The starting design is an 89-residue minibinder that lies across the loops of its target, a pentapeptide repeat protein.

Target sequence: MQQEYYQEQTFTKTSFPQNFRKVEFDSCVFNTCILNQMDLSDCRFIDCTFTNCDLSLVNVSRCSFQDVQFSQCKMMGISFSACSTFGLAFSFAHCQLQHSSFTKLKLKGLSFKACLLQEVDFSEADLSSSTFDECNMERAVFRQTNLEKADFRTSYNYSLDPEQNRLKKAKFSMLGIAGLLAKYDIIISK

Starting binder sequence: RRLAEFEGEEARREYTKVKLEVLRELYNDPDNNYLFYLDTEHERLHAQGLGEDDPEFRRVKAEAEALYKEFQAELYRRTDEELERRGLR

Computed backbone of the complex, before any changes:
Amino acid sequence: MQQEYYQEQTFTKTSFPQNFRKVEFDSCVFNTCILNQMDLSDCRFIDCTFTNCDLSLVNVSRCSFQDVQFSQCKMMGISFSACSTFGLAFSFAHCQLQHSSFTKLKLKGLSFKACLLQEVDFSEADLSSSTFDECNMERAVFRQTNLEKADFRTSYNYSLDPEQNRLKKAKFSMLGIAGLLAKYDIIISK
Amino acid sequence: RRLAEFEGEEARREYTKVKLEVLRELYNDPDNNYLFYLDTEHERLHAQGLGEDDPEFRRVKAEAEALYKEFQAELYRRTDEELERRGLR
Repeated sequence: MQQEYYQEQTFTKTSFPQNFRKVEFDSCVFNTCILNQMDLSDCRFIDCTFTNCDLSLVNVSRCSFQDVQFSQCKMMGISFSACSTFGLAFSFAHCQLQHSSFTKLKLKGLSFKACLLQEVDFSEADLSSSTFDECNMERAVFRQTNLEKADFRTSYNYSLDPEQNRLKKAKFSMLGIAGLLAKYDIIISK
Repeated sequence: RRLAEFEGEEARREYTKVKLEVLRELYNDPDNNYLFYLDTEHERLHAQGLGEDDPEFRRVKAEAEALYKEFQAELYRRTDEELERRGLR
């Protein structure tokens, strides 16, 4: 039996039926849920927490995420670019986000902590003042991305072209600064 | 090939489409059942209150991570083959 609205529910190890599109979850907790490849289109998540869930390849078309926290989740191949921008606010800690997309989203001040961001597409996003804390950013894509005041000091393996991106007052460590020079195919020695 | 190596919006969209098709195939491939079993074991240990200070928790997590690396290598290999087959290299 599927409801259109859930409030203050905790879903632990729950496997949902096929798809549950157009459902609102308010102040819900999803703990260790297997949701990969599900169609969650048109859902609304308000004040929700996802912990230790498999959300890889879920369809989030027109989903609303308002104050949602993802922790220790597998989130490979998610097109967040298709989600609703209304009230969009989420954060990620210890998540596997490889191959996901955030293109063209306004994500000012977004926090990624200890995430795997290999091959994530951030093209044309507003990531000003964002923090990439201890993230693996190998082959993450930044094209025409607003990274003003973004903090890369603890992230690693990034490569981004300073001529294609806005970097005013962005913070880099000396250990990772060579990532701004990858396009020149130069040799850098200690 | 990787996403960063494509120039032009259309080329990047086609790469992403092919890659996600392959990723879905790998998630549905029973050859990856042991990786998914390790995910379940990791969750079971977590439900028992164990974390990074527990040797078995660390072992299961490390083995799962190693298998995810192989999973990603296969993803890239199959994606490259499909791009070549479609003439999108």

All structures and binding effects described here come from computation rather than experiment.

Binder helix 1 provides much of the interface. Its Leu20, Leu23 and Tyr27 cover a target patch formed by Ser56, Leu57, Met76 and Gly77, while its Tyr15 and Lys19 engage target Glu119. The binder's N-terminal loop runs past target Arg139 and Arg143, and helices 2 and 3 add further contacts. Each candidate is compared with the parent sequence, meaning the best design up to that point.

## Candidate 1: p.Leu20Ser

With p.Leu20Ser in helix 1, the modelled interaction gets weaker. Binder Leu20 rests against target Gly77, whereas serine keeps no consistent contact. Glycine leaves room for a partner's side chain, and a small polar residue probably fills that space poorly. Leu20 stays.

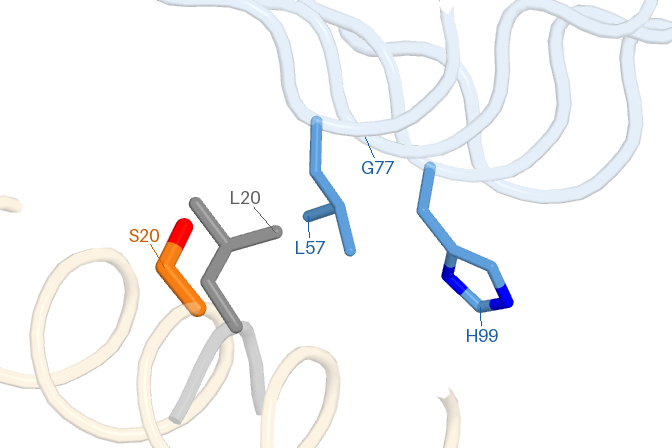
Binder mutation p.Leu20Ser, with the old side chain in gray, the new one in orange, and target Leu57, Gly77 and His99 in blue. The close-ups each come from a single predicted structure, whose polar contacts are dashed; the discussion ignores those that don't recur across predictions.

## Candidate 2: p.Tyr76Phe

The helix 3 mutation p.Tyr76Phe is predicted to improve binding. Tyrosine lies against target Glu119 and hydrogen-bonds to Arg139. Phenylalanine gives up that bond but packs against both residues and target His99, suggesting that the ring settles better without its hydroxyl. Elsewhere, binder His46 gains a hydrogen bond to target Gln72, and binder Tyr68 reaches target Met76 and Gln98. This candidate becomes the parent sequence.

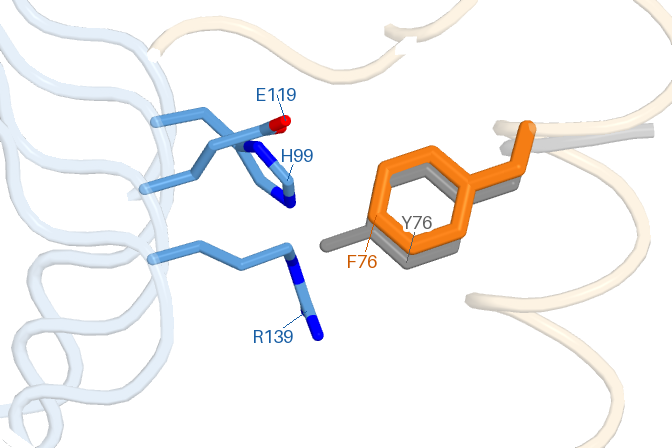
Binder mutation p.Tyr76Phe with target His99, Glu119 and Arg139.

## Candidate 3: p.Phe6Lys

Predicted affinity falls with p.Phe6Lys in the N-terminal loop. The backbone hydrogen bond from binder Phe6 to target Arg143 disappears, the binder shifts, and its Arg2 and Leu3 lose contact with target Arg139 and Glu119, respectively. Extra positive charge may be unwelcome in a loop that passes target arginines. Phe6 is retained.

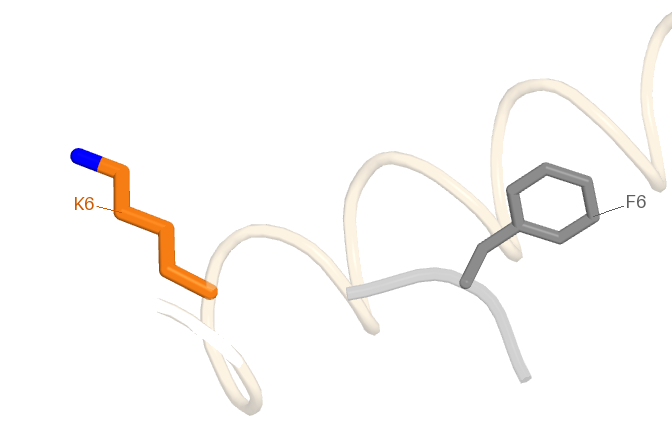
Binder mutation p.Phe6Lys, with the old binder overlaid on the new pose.

## Candidate 4: p.Phe6Val

At the same position, p.Phe6Val ranks about level with the parent sequence. Valine also loses the backbone bond and only grazes target Arg143. Neither that bond nor the aromatic ring therefore seems essential, which points to charge as a possible reason for the lysine result. The mutation is not carried forward.

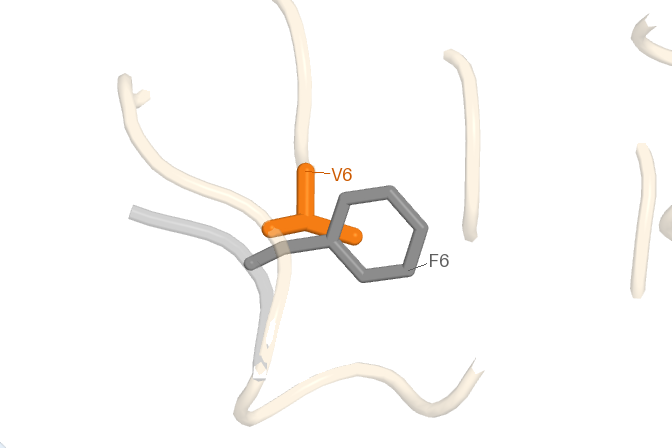
Close-up of binder mutation p.Phe6Val.

## Candidate 5: p.Phe36Tyr

In helix 2, p.Phe36Tyr leaves predicted affinity essentially unchanged. Binder Phe36 only brushes target Lys74, and tyrosine finds no lasting partner, so the added hydroxyl appears to offer nothing in this pose. The parent sequence keeps Phe36.

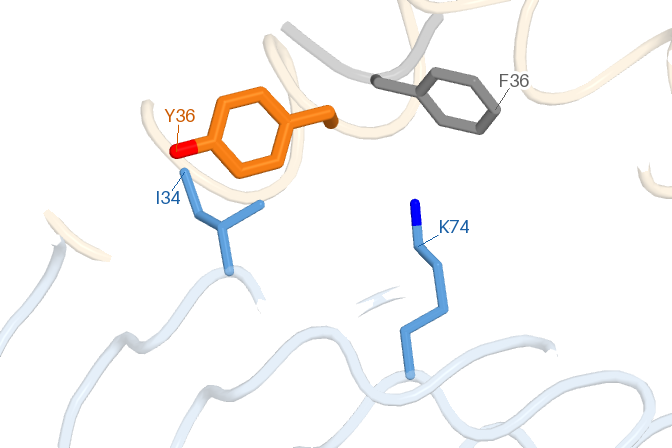
Binder mutation p.Phe36Tyr with target Ile34 and Lys74.

## Candidate 6: p.Arg12Tyr

The candidate carrying p.Arg12Tyr in helix 1 ranks worse. Binder Arg12 lies against target Arg143 despite their shared positive charge, while tyrosine packs against target Asp121 and hydrogen-bonds to it. That looks attractive locally, but the binder moves and its N-terminal loop loses contacts with target Arg139 and Glu119. The rearrangement may cost more than the new bond provides, and Arg12 stays.

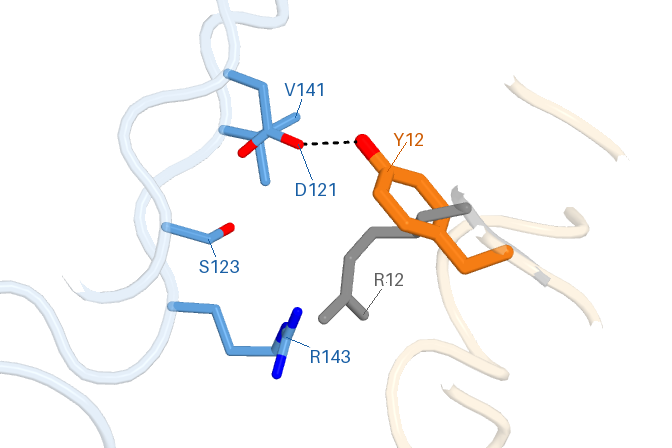
Binder mutation p.Arg12Tyr with target Asp121, Ser123, Val141 and Arg143.

## Candidate 7: p.Glu7Leu

With the loop mutation p.Glu7Leu, predicted affinity falls sharply. Binder Glu7 has only a glancing contact with target Arg143, and leucine has no persistent contact. Binder Arg2 and Leu3 also lose contacts, but these changes do not explain so large a drop. One possibility is that this position needs a polar side chain. Glu7 is kept.

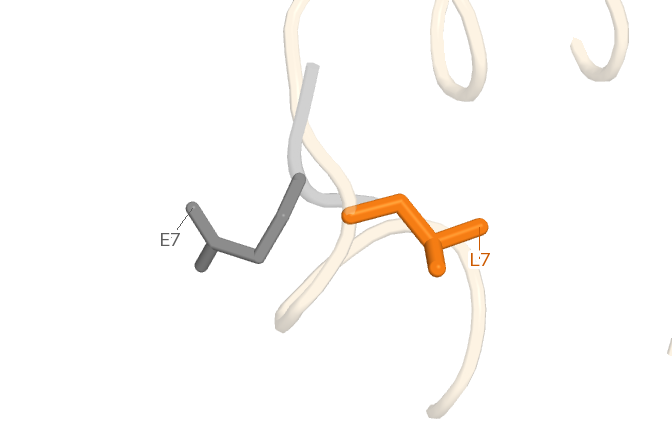
Binder mutation p.Glu7Leu, with the old binder superimposed on the new pose.

## Candidate 8: p.Tyr15Phe

Removing a helix 1 hydroxyl through p.Tyr15Phe is predicted to impair binding. Binder Tyr15 touches target Glu119 and hydrogen-bonds to it, and phenylalanine does neither. The salt bridge from binder Lys19 to that glutamate goes too. Unlike the hydroxyl at binder position 76, this one seems to help hold a polar network together, and the parent sequence retains it.

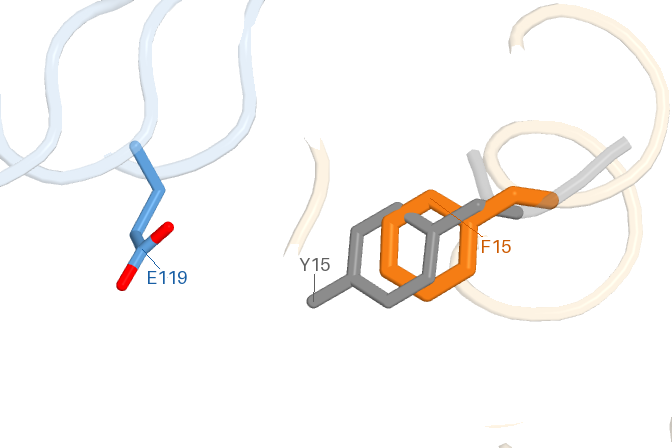
Binder mutation p.Tyr15Phe with target Glu119.

## Candidate 9: p.Phe76Arg

Back in helix 3, p.Phe76Arg makes the modelled interaction weaker. The ring's packing against target His99, Glu119 and Arg139 is lost, and the new positive charge sits close to Arg139. Both poorer packing and repulsion could contribute. Phe76 remains.

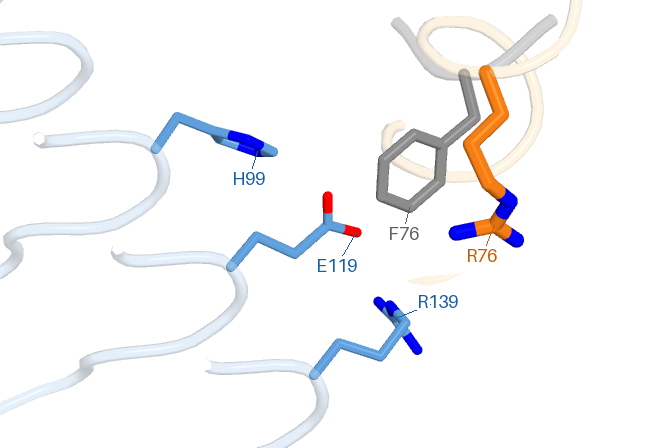
Binder mutation p.Phe76Arg with target His99, Glu119 and Arg139.

## Candidate 10: p.Phe76Ile

The p.Phe76Ile candidate ranks worse than the parent sequence. Isoleucine is hydrophobic, yet it maintains none of the ring's contacts with target His99, Glu119 and Arg139. Taken with tyrosine and arginine, this suggests that the site prefers a flat, nonpolar ring long enough to reach the target. Phe76 is again kept.

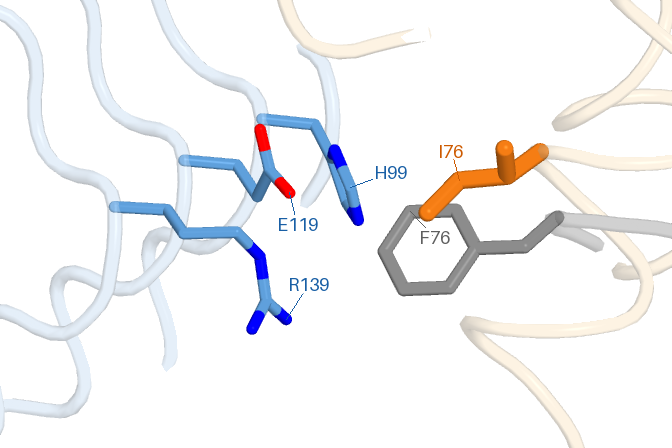
Binder mutation p.Phe76Ile with target His99, Glu119 and Arg139.

## Candidate 11: p.Ala4Leu

Predicted binding holds about steady with p.Ala4Leu in the N-terminal loop. Binder Ala4 makes a backbone hydrogen bond to target Arg143, while leucine makes no stable contact. Binder Leu3 also loses contacts, but binder Tyr68 gains them with target His99 and Gln118, perhaps in compensation. The parent sequence is unchanged.

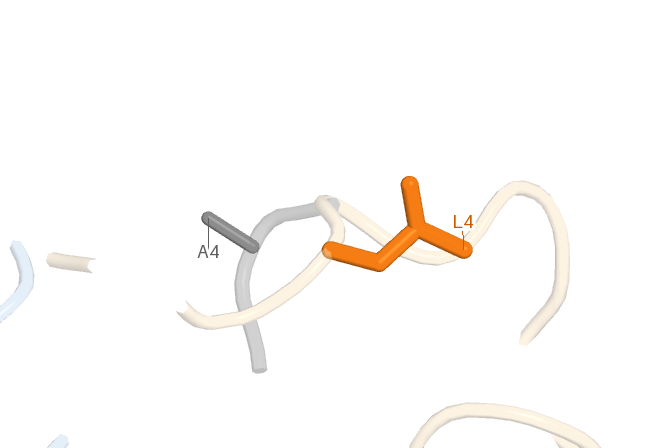
Binder mutation p.Ala4Leu, with the old binder overlaid on the new pose.

## Candidate 12: p.Arg24Leu

The modelled interaction gets much weaker with p.Arg24Leu in helix 1. Arginine packs against target Leu57, and leucine touches both Leu57 and Gln37, so local contacts do not explain the result. The losses appear farther away, including those between binder Phe6 and target Arg143 and between binder Tyr68 and target Met76. Arginine's length or charge may help seat the helix. Arg24 stays.

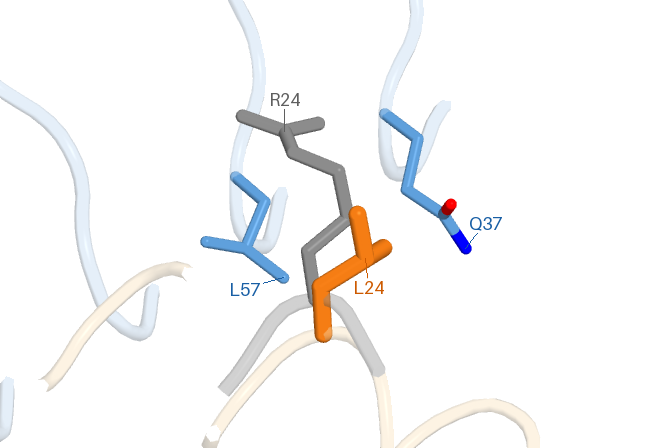
Binder mutation p.Arg24Leu with target Gln37 and Leu57.

## Candidate 13: p.Glu7Asn

The loop mutation p.Glu7Asn makes no appreciable difference to the ranking. Like glutamate, asparagine just skims target Arg143. Set beside the leucine result, this suggests that polarity matters more than negative charge here. The parent sequence keeps Glu7.

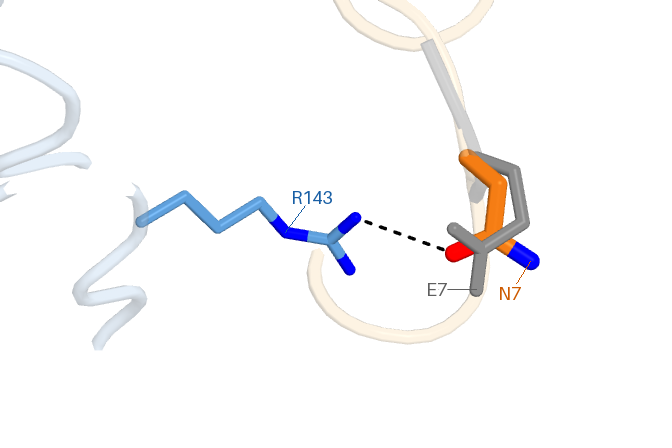
Binder mutation p.Glu7Asn with target Arg143.

## Candidate 14: p.Glu43Met

With p.Glu43Met in helix 2, predicted affinity rises sharply. Binder Glu43 hardly reaches target Asn52 and Gln72, whereas methionine nestles against target His94 and Leu116. Its flexible, nonpolar side chain probably gives helix 2 an anchor that a carboxylate cannot.

The binder also shifts, bringing its Leu23 onto target His99, its Tyr27 onto target Gln37 and its Phe36 onto target Met76. Binder Leu3 and Phe6 lose their backbone hydrogen bonds to the target, a reason not to blame earlier setbacks on those bonds alone. This candidate becomes the parent sequence.

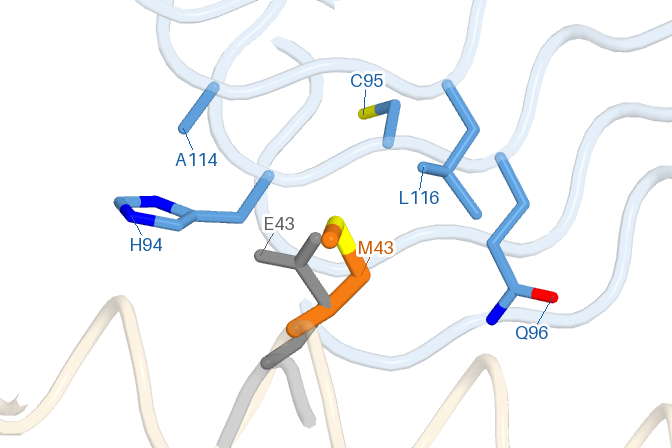
Binder mutation p.Glu43Met with target His94, Cys95, Gln96, Ala114 and Leu116, the old binder overlaid on the new pose.

## Candidate 15: p.Tyr27Arg

In helix 1, p.Tyr27Arg is predicted to impair binding. Binder Tyr27 spreads across target Asn36, Gln37, Ser56 and Leu57 and hydrogen-bonds to Asp54. Arginine forms a salt bridge with Asp54 but gives up the packing, and the binder moves, separating its Leu23 from target His99 and its Phe36 from target Met76. The charge pair apparently cannot replace the ring's broad contact, and Tyr27 is retained.

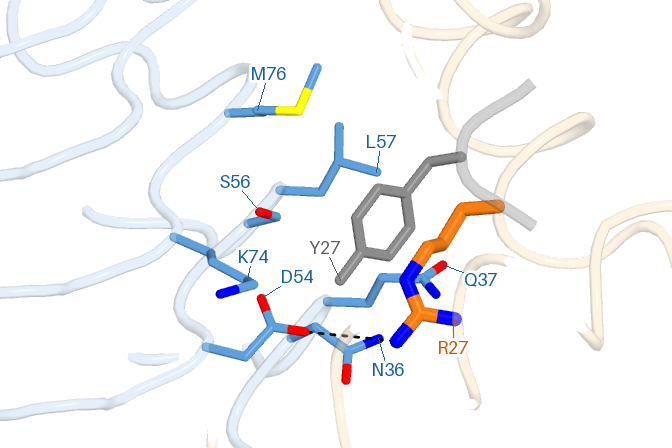
Binder mutation p.Tyr27Arg with target residues including Asn36, Gln37, Asp54, Ser56 and Leu57.

## The resulting design and what the target favors

The best design overall is candidate 14, which combines p.Tyr76Phe with p.Glu43Met. It ranks far better than the starting design, and its interface is predicted with confidence.

Final binder sequence: RRLAEFEGEEARREYTKVKLEVLRELYNDPDNNYLFYLDTEHMRLHAQGLGEDDPEFRRVKAEAEALYKEFQAELFRRTDEELERRGLR

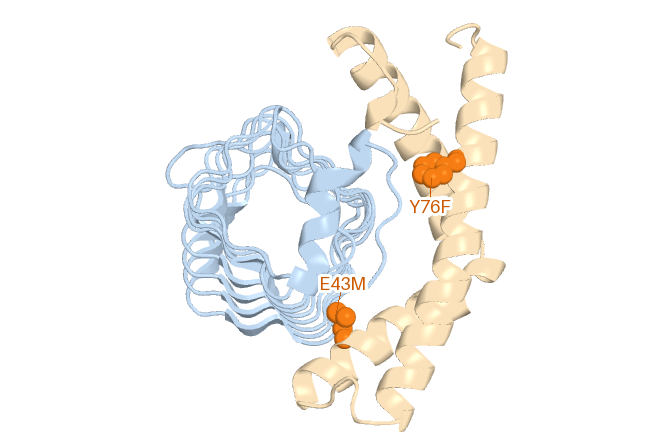
The whole final complex, with the target in pale blue, the binder in pale orange and the side chains that differ from the start as orange spheres.

The predictions favor a binder that engages this target with all three helices. On helix 1, they favor leucine at position 20 over target Gly77, arginine at 24 beside target Leu57, and tyrosine at 27 for broad packing plus a hydrogen bond to target Asp54. Tyr15 is also preferred to phenylalanine, although that comparison precedes the shift in pose, and in the final model it is binder Lys19 and Gln72 that bond to target Glu119.

On helix 2, the predictions favor a flexible, nonpolar methionine at position 43 against target His94 and Leu116. On helix 3, they favor a plain aromatic ring at 76 against target Glu119 and Arg139.

The binder's N-terminal loop tolerates some changes, but the models argue against lysine at position 6 and leucine at 7. They also argue against replacing the interface rings at 27 and 76 with arginine, using isoleucine at 76, or swapping Arg12 for tyrosine simply because it sits near a like charge.